A phenylalanine on a short helix marks this site on the target, a Fur-family ferric uptake regulator from Eubacteriales. Beside it runs an exposed strand edge. Every structure and binding outcome here is computed, not measured.

Target: MKESIEKHLKEKGLKITNQRKAILEAFQNPEKHLLTAAEVLEIVSKYTDKLNFSTVYRNLETLTEVGILKRINLDNGINNYELDIENHHHHHLICLSCGDAKTIDYCPFDEMRISNKQLQDFTPVDHKLEIYGYCKKCGNNMSCDKLNKKQKVSK

Starting binder: QEPLPPGGAELDMRMRIDKERDRRGRLVQVARSNIRLRWRNERGRDRELPIRLVRAFPLSATVREMLRATTREAADHIARAFQ

The predicted pose of the binder on its target:
Amino acid sequence: MKESIEKHLKEKGLKITNQRKAILEAFQNPEKHLLTAAEVLEIVSKYTDKLNFSTVYRNLETLTEVGILKRINLDNGINNYELDIENHHHHHLICLSCGDAKTIDYCPFDEMRISNKQLQDFTPVDHKLEIYGYCKKCGNNMSCDKLNKKQKVSK
Amino acid sequence: QEPLPPGGAELDMRMRIDKERDRRGRLVQVARSNIRLRWRNERGRDRELPIRLVRAFPLSATVREMLRATTREAADHIARAFQ
Repeated sequence: MKESIEKHLKEKGLKITNQRKAILEAFQNPEKHLLTAAEVLEIVSKYTDKLNFSTVYRNLETLTEVGILKRINLDNGINNYELDIENHHHHHLICLSCGDAKTIDYCPFDEMRISNKQLQDFTPVDHKLEIYGYCKKCGNNMSCDKLNKKQKVSK
Repeated sequence: QEPLPPGGAELDMRMRIDKERDRRGRLVQVARSNIRLRWRNERGRDRELPIRLVRAFPLSATVREMLRATTREAADHIARAFQ
């Protein structure tokens, strides 16, 4: 599938196992990028019965520790994971109802200007951006197109 | 006012967007943003400047527009805090 899975495991000093490959392949679904441990288990269980929840969870934590995955802790306390193999400019819109995430290809910190003489050479060493709302499926997407049916269905 | 460190700083931003009715009953988007500028000062101590912004936008505003406006506001706040 993606050669980048084995490359990234090798670069981070992890053994290339069928378990880890299967777990990371679950994240390559273009329709759903943010997964809980239970969702990963559900996906990988379709083609192997050798994984249980604790094994999946430990692998997710190990992959997060080495930087292959990113942990996103939602306000409801449920940990979610996503691939972090591109670079640090992956930002997410996270649905507060279903936990689904969309990637944003826009980083506002690249345009950020701080008008202050003491700060003219200021550049953040690092940054993090998380945006929460409701996706289109949950009826409160961050766009206004998803009004509930009592207010009116429009074309 | 505490001077900025030579090593720079980290900036975290968490924004929540909800649909709400304003005082006139119109449906708007309200962006509530918690922003934290974190740095280590000259003495090696961790420091933080928290910024909380609440701003209403028309329903037609895109996430990009709300982010741009919010980060511009945050930059102004940071600039004032270090003068």

The binder's first strand pairs with the target's edge through backbone hydrogen bonds, while its helix covers the patch around target Pro108 and Phe109. All changes are in the binder and are judged against the current lead, initially the starting design. Residues numbered above 83 belong to the target; the rest are the binder's unless marked otherwise.

## Variant 1

Is the variant with A9D, L11Y, R14I and R16Q expected to bind more strongly?

Prediction: No, more weakly. In the lead, these first-strand positions touch target Phe122, Phe109, Glu130 and Leu96, respectively. The variant has no reliable pose, so the cause is unclear.

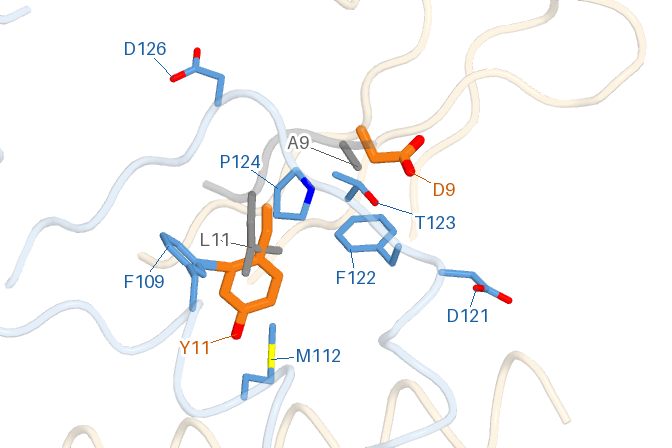
L11Y and A9D near target Phe109, Met112 and Phe122, with old side chains gray, new ones orange and target residues blue. Each close-up shows one of several predicted models, with close polar atoms joined by dashes; the description keeps to bonds found in a majority of the models.

## Variant 2

Are R14F and A79H favourable for binding?

Prediction: No, unfavourable. Phe14 still touches target Glu130 but cannot form arginine's salt bridge, a plausible cost. On the helix, His79 rests against Asn116 and Gln118, replacing a backbone hydrogen bond to Asn116, and the binder shifts.

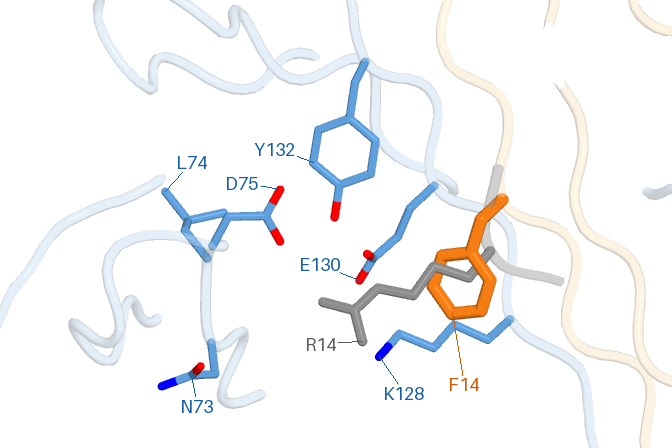
R14F with target Asp75, Glu130 and Tyr132.

## Variant 3

Is it true that M13L, R14Y, Q29H and L67N weaken binding?

Prediction: Yes, greatly. No dependable pose emerges. Position 29 had no steady contact, but the variant alters Met13 beside target Phe109, removes Arg14's charge and puts polar asparagine where Leu67 met Tyr106, Pro108, Leu129 and Ile131. Any of these could contribute.

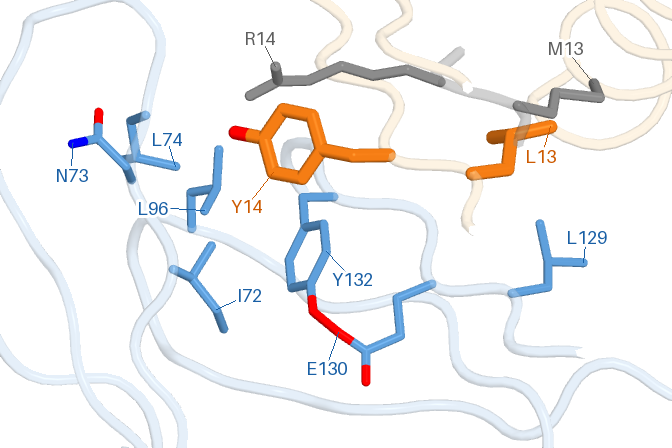
M13L and R14Y near target Leu129, Glu130 and Tyr132.

## Variant 4

What do E10Q and M15R do to affinity?

Prediction: They lower it. Glu10 only grazes target Asp126, whereas Met15 lies against Ile131. A charge may suit that nonpolar spot poorly, though the pose is too uncertain to tell.

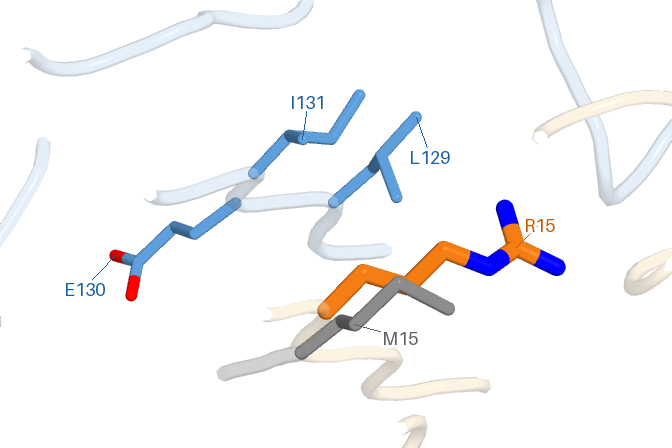
M15R with target Leu129, Glu130 and Ile131.

## Variant 5

Verdict on D12E and L59P?

Prediction: Neutral, so the lead stays. The longer Glu12 reaches target Lys128, and loop position 59 remains without steady contact. As the binder shifts, Gly7 and Ala9 gain backbone bonds to Thr123, while Leu4 leaves Leu119 and Phe122. Gains and losses may cancel.

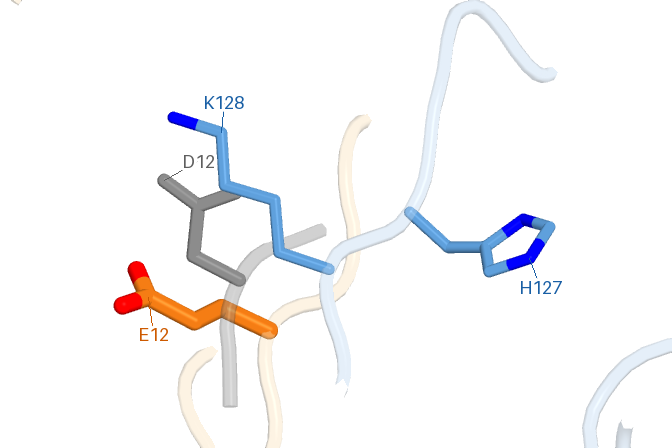
D12E with target His127 and Lys128.

## Variant 6

Does binding rise after L11Y and A74G?

Prediction: Yes, and this becomes the current lead. Tyr11 keeps leucine's contacts with target Phe109, Met112 and Pro124 and adds Pro108, His127 and Leu129, suggesting that the ring fills this largely nonpolar patch better. However, the pose shifts and Gly74 gives up a faint Met112 contact, so credit cannot be separated. Variant 1 carried L11Y with different partners.

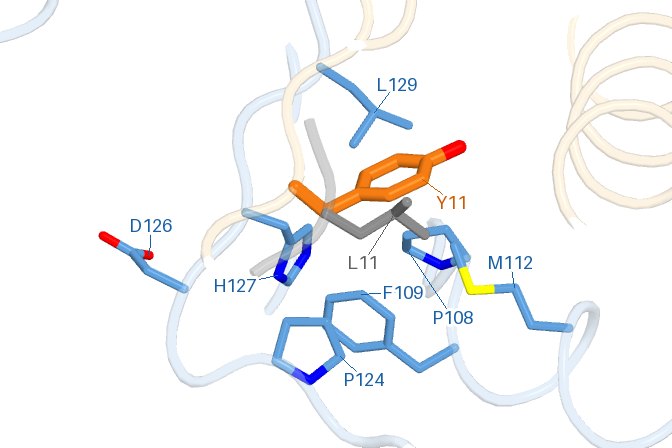
L11Y among target Pro108, Phe109, Met112 and His127.

## Variant 7

Is the variant with P5A, R14E, I17S and R72G expected to bind more strongly?

Prediction: No, far more weakly. Arg14, now salt-bridged to target Asp75, becomes a negative charge near both that residue and Glu130, where repulsion is likely. Ala5 loses Phe122, Ser17 loses Ile131, and Gly72 forfeits a salt bridge to Glu111.

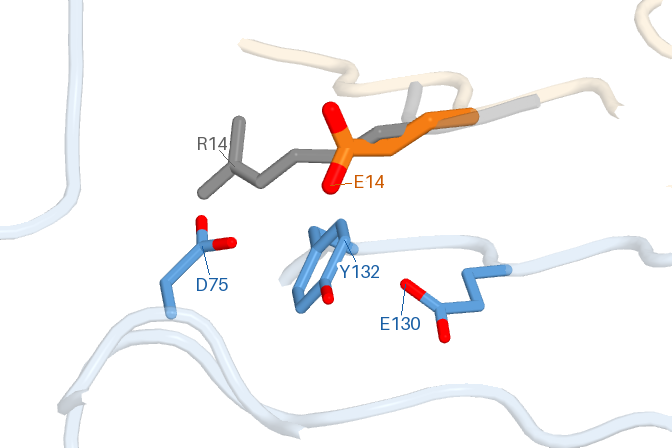
R14E with target Asp75, Glu130 and Tyr132.

## Variant 8

Are W39L and T71A favourable for binding?

Prediction: Yes, and both enter the current lead. On the second strand, Leu39 meets target Phe122, where tryptophan had no steady contact. Ala71 loses a hydrogen bond to Tyr106 but stays against Pro108 and Glu111. The smaller side chains may let the binder reseat, as Gly7 and Ala9 gain backbone bonds to Thr123.

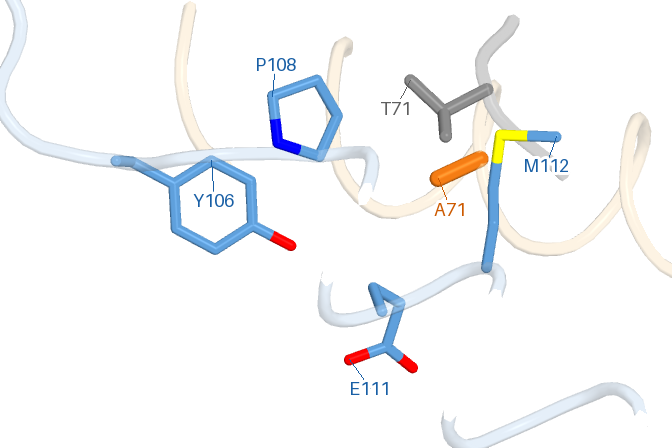
T71A with target Tyr106, Pro108 and Glu111.

## Variant 9

Is it true that A9G and R14Q weaken binding?

Prediction: Yes. Gly9 keeps its backbone bonds to target Thr123 and Val125, though glycine can loosen a strand. Gln14 trades the salt bridge with target Asp75 for a hydrogen bond to Glu130, probably a poorer match for this acidic pair.

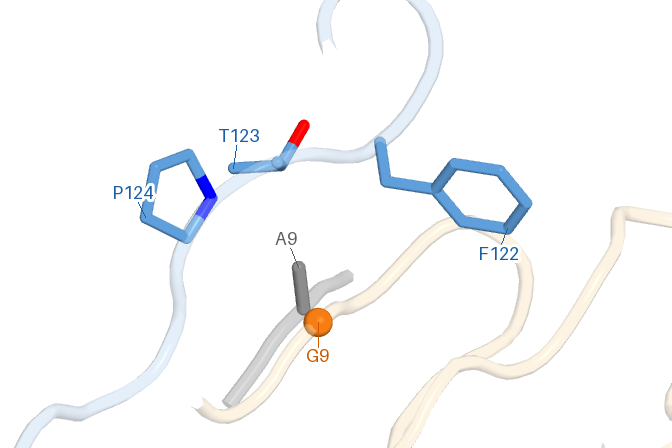
A9G with target Phe122, Thr123 and Pro124.

## Variant 10

What do P5R and R14Q do to affinity?

Prediction: They lower it. Loop residue Pro5 rested on target Val125, which Arg5 only brushes. Gln14 again bonds to Glu130 without a salt bridge. Two setbacks sharing R14Q point toward the lost charge, although neither isolates it.

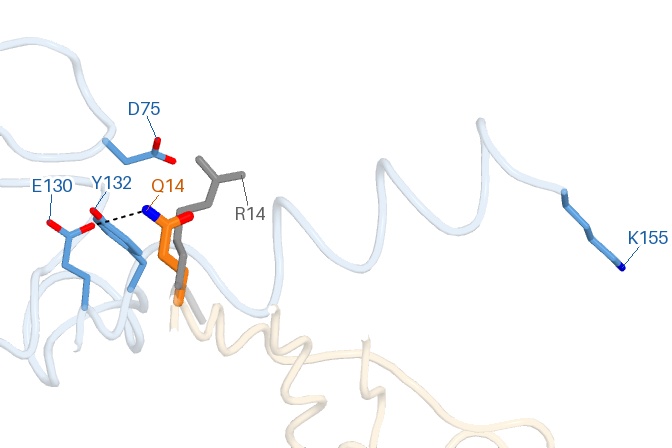
R14Q with target Asp75, Glu130 and Tyr132.

## Variant 11

Verdict on E10A and Y11L?

Prediction: Detrimental. Ala10 removes a like charge beside target Asp126, which should help. Leu11 keeps Phe109 and gains Pro108 and Met112 but loses Arg113, while Met13 slips off Phe109. The aromatic ring may matter, though the contacts are inconclusive.

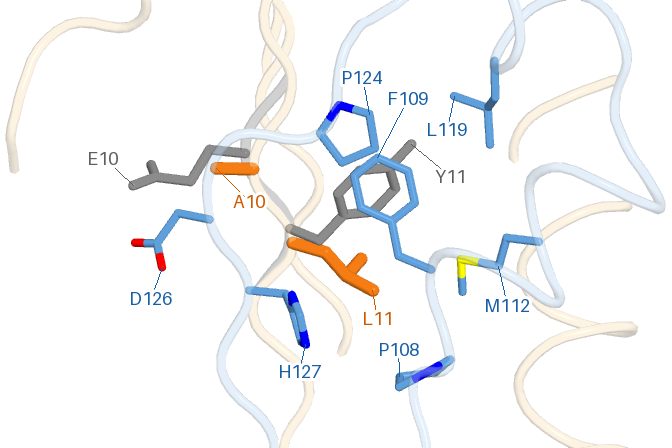
Y11L and E10A near target Phe109, Met112 and Asp126.

## Variant 12

Does binding rise after R64G and L67Y?

Prediction: No, it falls sharply. Gly64 replaces side-chain packing on target Tyr106 with a backbone bond and may destabilize the helix. Tyr67 gains Glu111 and Leu129 but loses Ile131. Its bulk may disturb the neighbouring strand, where Met13 loses Pro108 and Phe109.

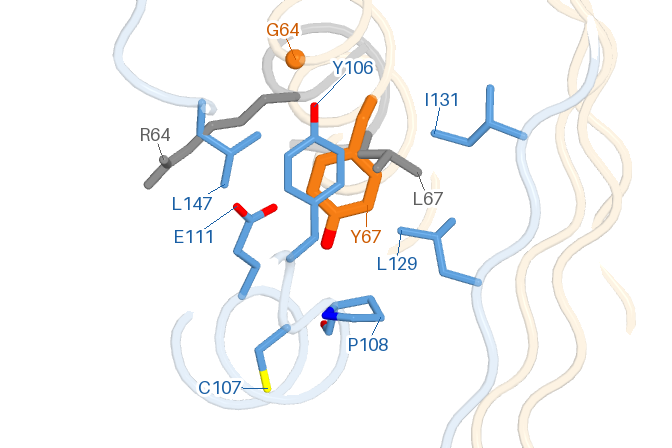
L67Y and R64G near target Tyr106, Pro108 and Ile131.

## Variant 13

Is the variant with L67I and A75V expected to bind more strongly?

Prediction: No, more weakly. Ile67 keeps leucine's partners and adds target Ile104. Val75 gains Met112 but loses a backbone bond to Asn116. Both side chains branch close to the backbone, which helices tolerate less well, and that may outweigh the added packing.

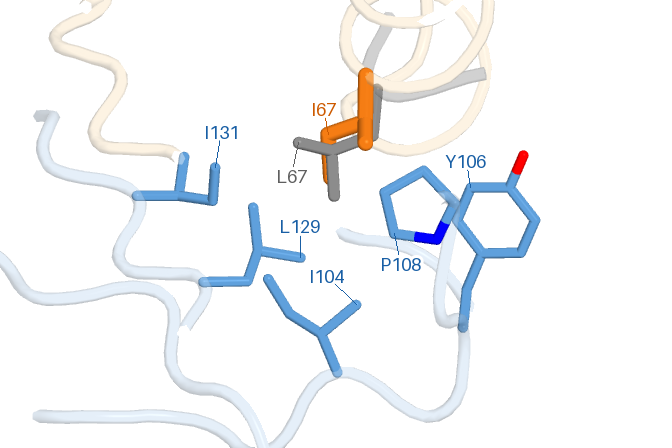
L67I with target Ile104, Tyr106, Pro108 and Ile131.

## Variant 14

Are Y11W, I17V, R64Y and A79S favourable for binding?

Prediction: No, unfavourable. Trp11 exchanges target Arg113 for Pro124, Val17 gains Met142, Tyr64 adds Ile104 and Leu147, and position 79 stays peripheral. Meanwhile Arg68 and Arg72 lose their packing on Glu111, hinting that the larger rings unsettle the helix.

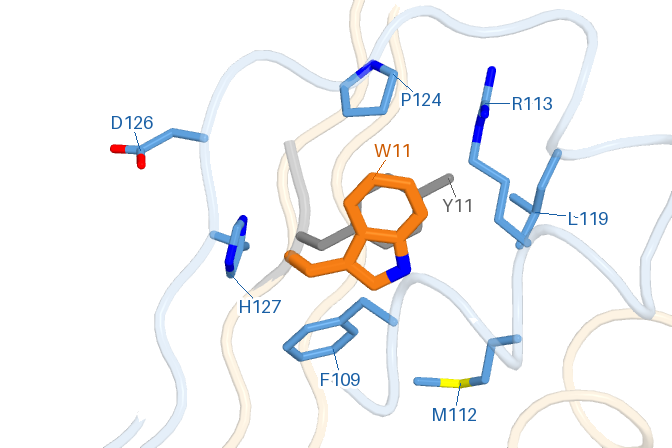
Y11W with target Phe109, Arg113 and Pro124.

## Variant 15

Is it true that E10A, Q29L, N41R and F82L weaken binding?

Prediction: No, they strengthen it, and all four join the current lead. Ala10 removes the like charge near target Asp126, and loop residue Arg41 settles against Phe122. Leu29 grazes Asn141, Leu82 retains Gln118, and Ile17 gains Ile131. Charge relief may help, but E10A did not rescue variant 11.

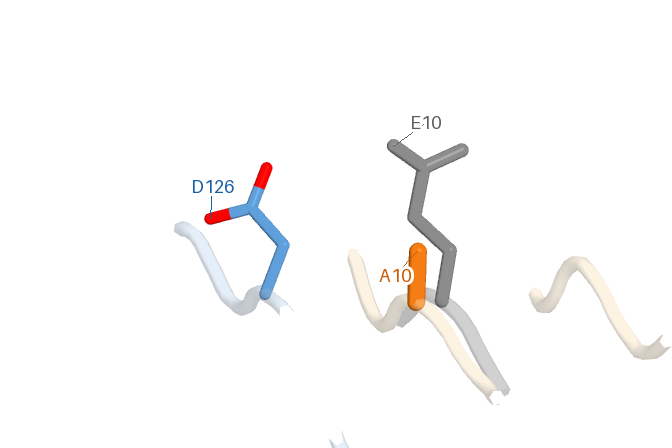
E10A beside target Asp126.

## Variant 16

What do M15I, D18Q, R72H and Q83L do to affinity?

Prediction: They lower it greatly. Ile15 keeps its backbone bonds, yet both it and Ile17 lose target Ile131. His72 gives up the Glu111 salt bridge. Gln18 on Tyr134 and a faint touch of Leu83 on Gln118 apparently cannot compensate.

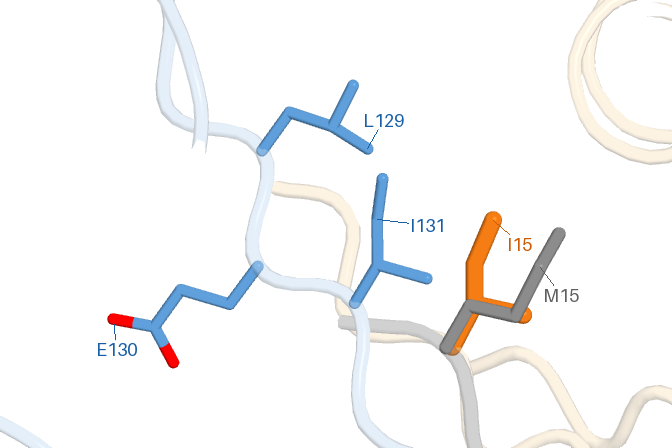
M15I near target Leu129, Glu130 and Ile131, with the old binder laid onto the new pose.

## Variant 17

Verdict on Y11V, M13K, D18Q and A75W?

Prediction: Strongly detrimental. The smaller Val11 loses target Arg113 and Pro124, and charged Lys13 loses nonpolar Pro108 and Phe109. Gln18 remains marginal. Trp75 reaches Phe109 and Leu119 but may lever the helix away, since Leu67 and Ala71 both leave Pro108.

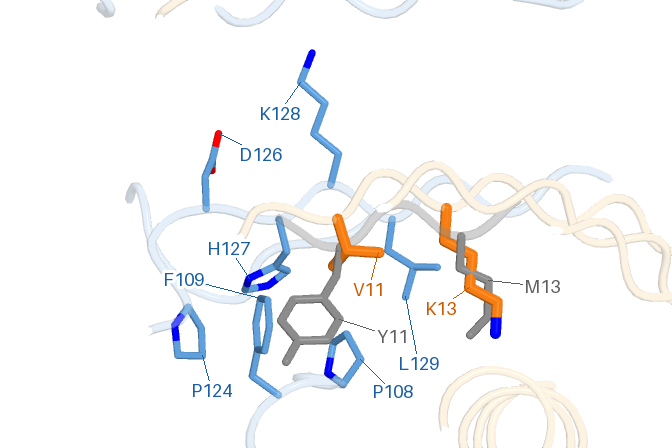
Y11V and M13K near target Pro108, Phe109 and Pro124.

## Variant 18

Does binding rise after L4I and I17F?

Prediction: No, it falls. Position 4 only skims target Val125 either way. Phe17 keeps Ile131 and adds Leu93, Gly133 and Met142, but loses the packing and backbone bond with Asn141. The ring may crowd Val63, which loses Met142.

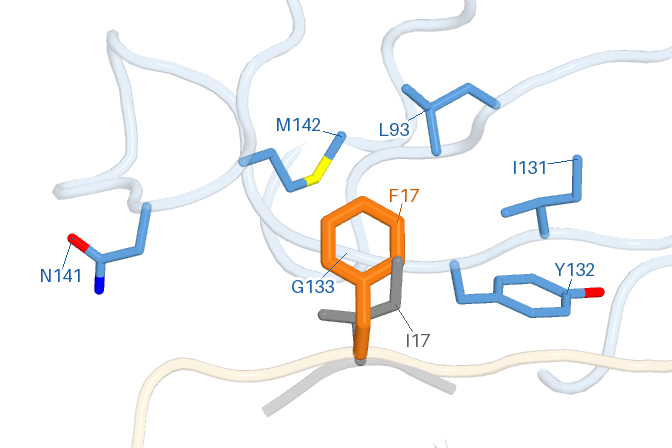
I17F with target Leu93, Ile131, Asn141 and Met142.

## Variant 19

Is the variant with A9N and R40W expected to bind more strongly?

Prediction: No, more weakly. Asn9 adds packing and a hydrogen bond to target Phe122, and Trp40, on the second strand, reaches Val125. These gains do not explain the decline, though Leu67 loses Pro108 and Arg68 loses Glu111.

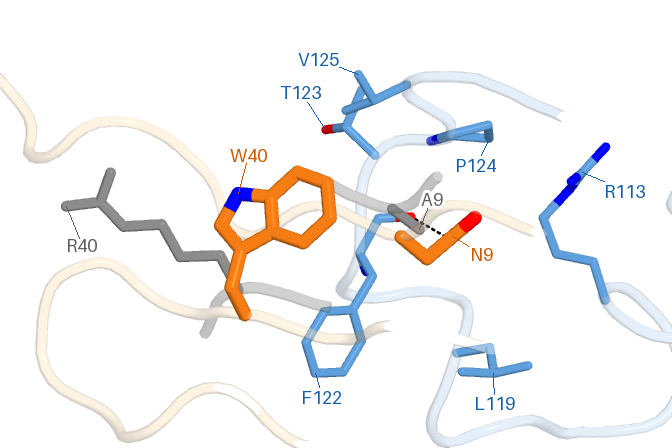
A9N and R40W near target Phe122, Thr123 and Val125.

## What the target wants

The best design is variant 15, carrying E10A, L11Y, Q29L, W39L, N41R, T71A, A74G and F82L. It has a confidently modelled interface and is predicted to bind far better than the start.

Final binder: QEPLPPGGAAYDMRMRIDKERDRRGRLVLVARSNIRLRLRRERGRDRELPIRLVRAFPLSATVREMLRATAREGADHIARALQ

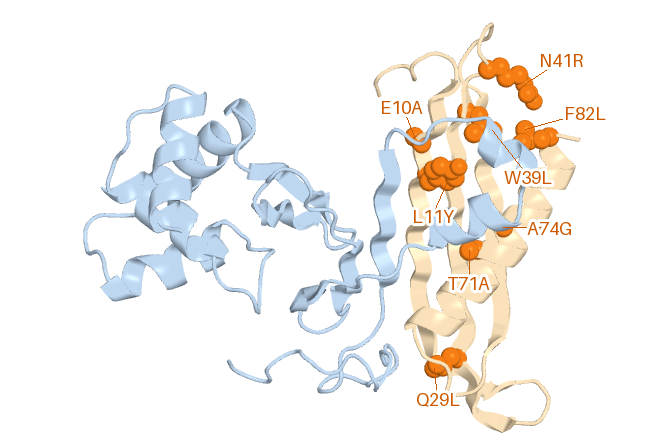
The whole final complex, with the target pale blue, the binder pale orange and side chains that differ from the start as orange spheres.

Every variant combines changes, so preferences at single positions are inferences. The predictions favor a binder strand paired along target Thr123 to Tyr132, with small Ala9, uncharged position 10, Tyr11 and Met13 against Phe109, and Met15 and Ile17 against Ile131. Leu39 and Arg41 cover Phe122. On the helix, they favor Leu67 in the nonpolar patch around Pro108, with small alanines at 71 and 75.

They also favor positive charges facing the target's acids: Arg14 by target Asp75 and Glu130, and Arg72 by Glu111. They disfavor removing those arginines, placing charges at 13 or 15, and adding bulk at 17, 67 or 75, even when it brings new contacts.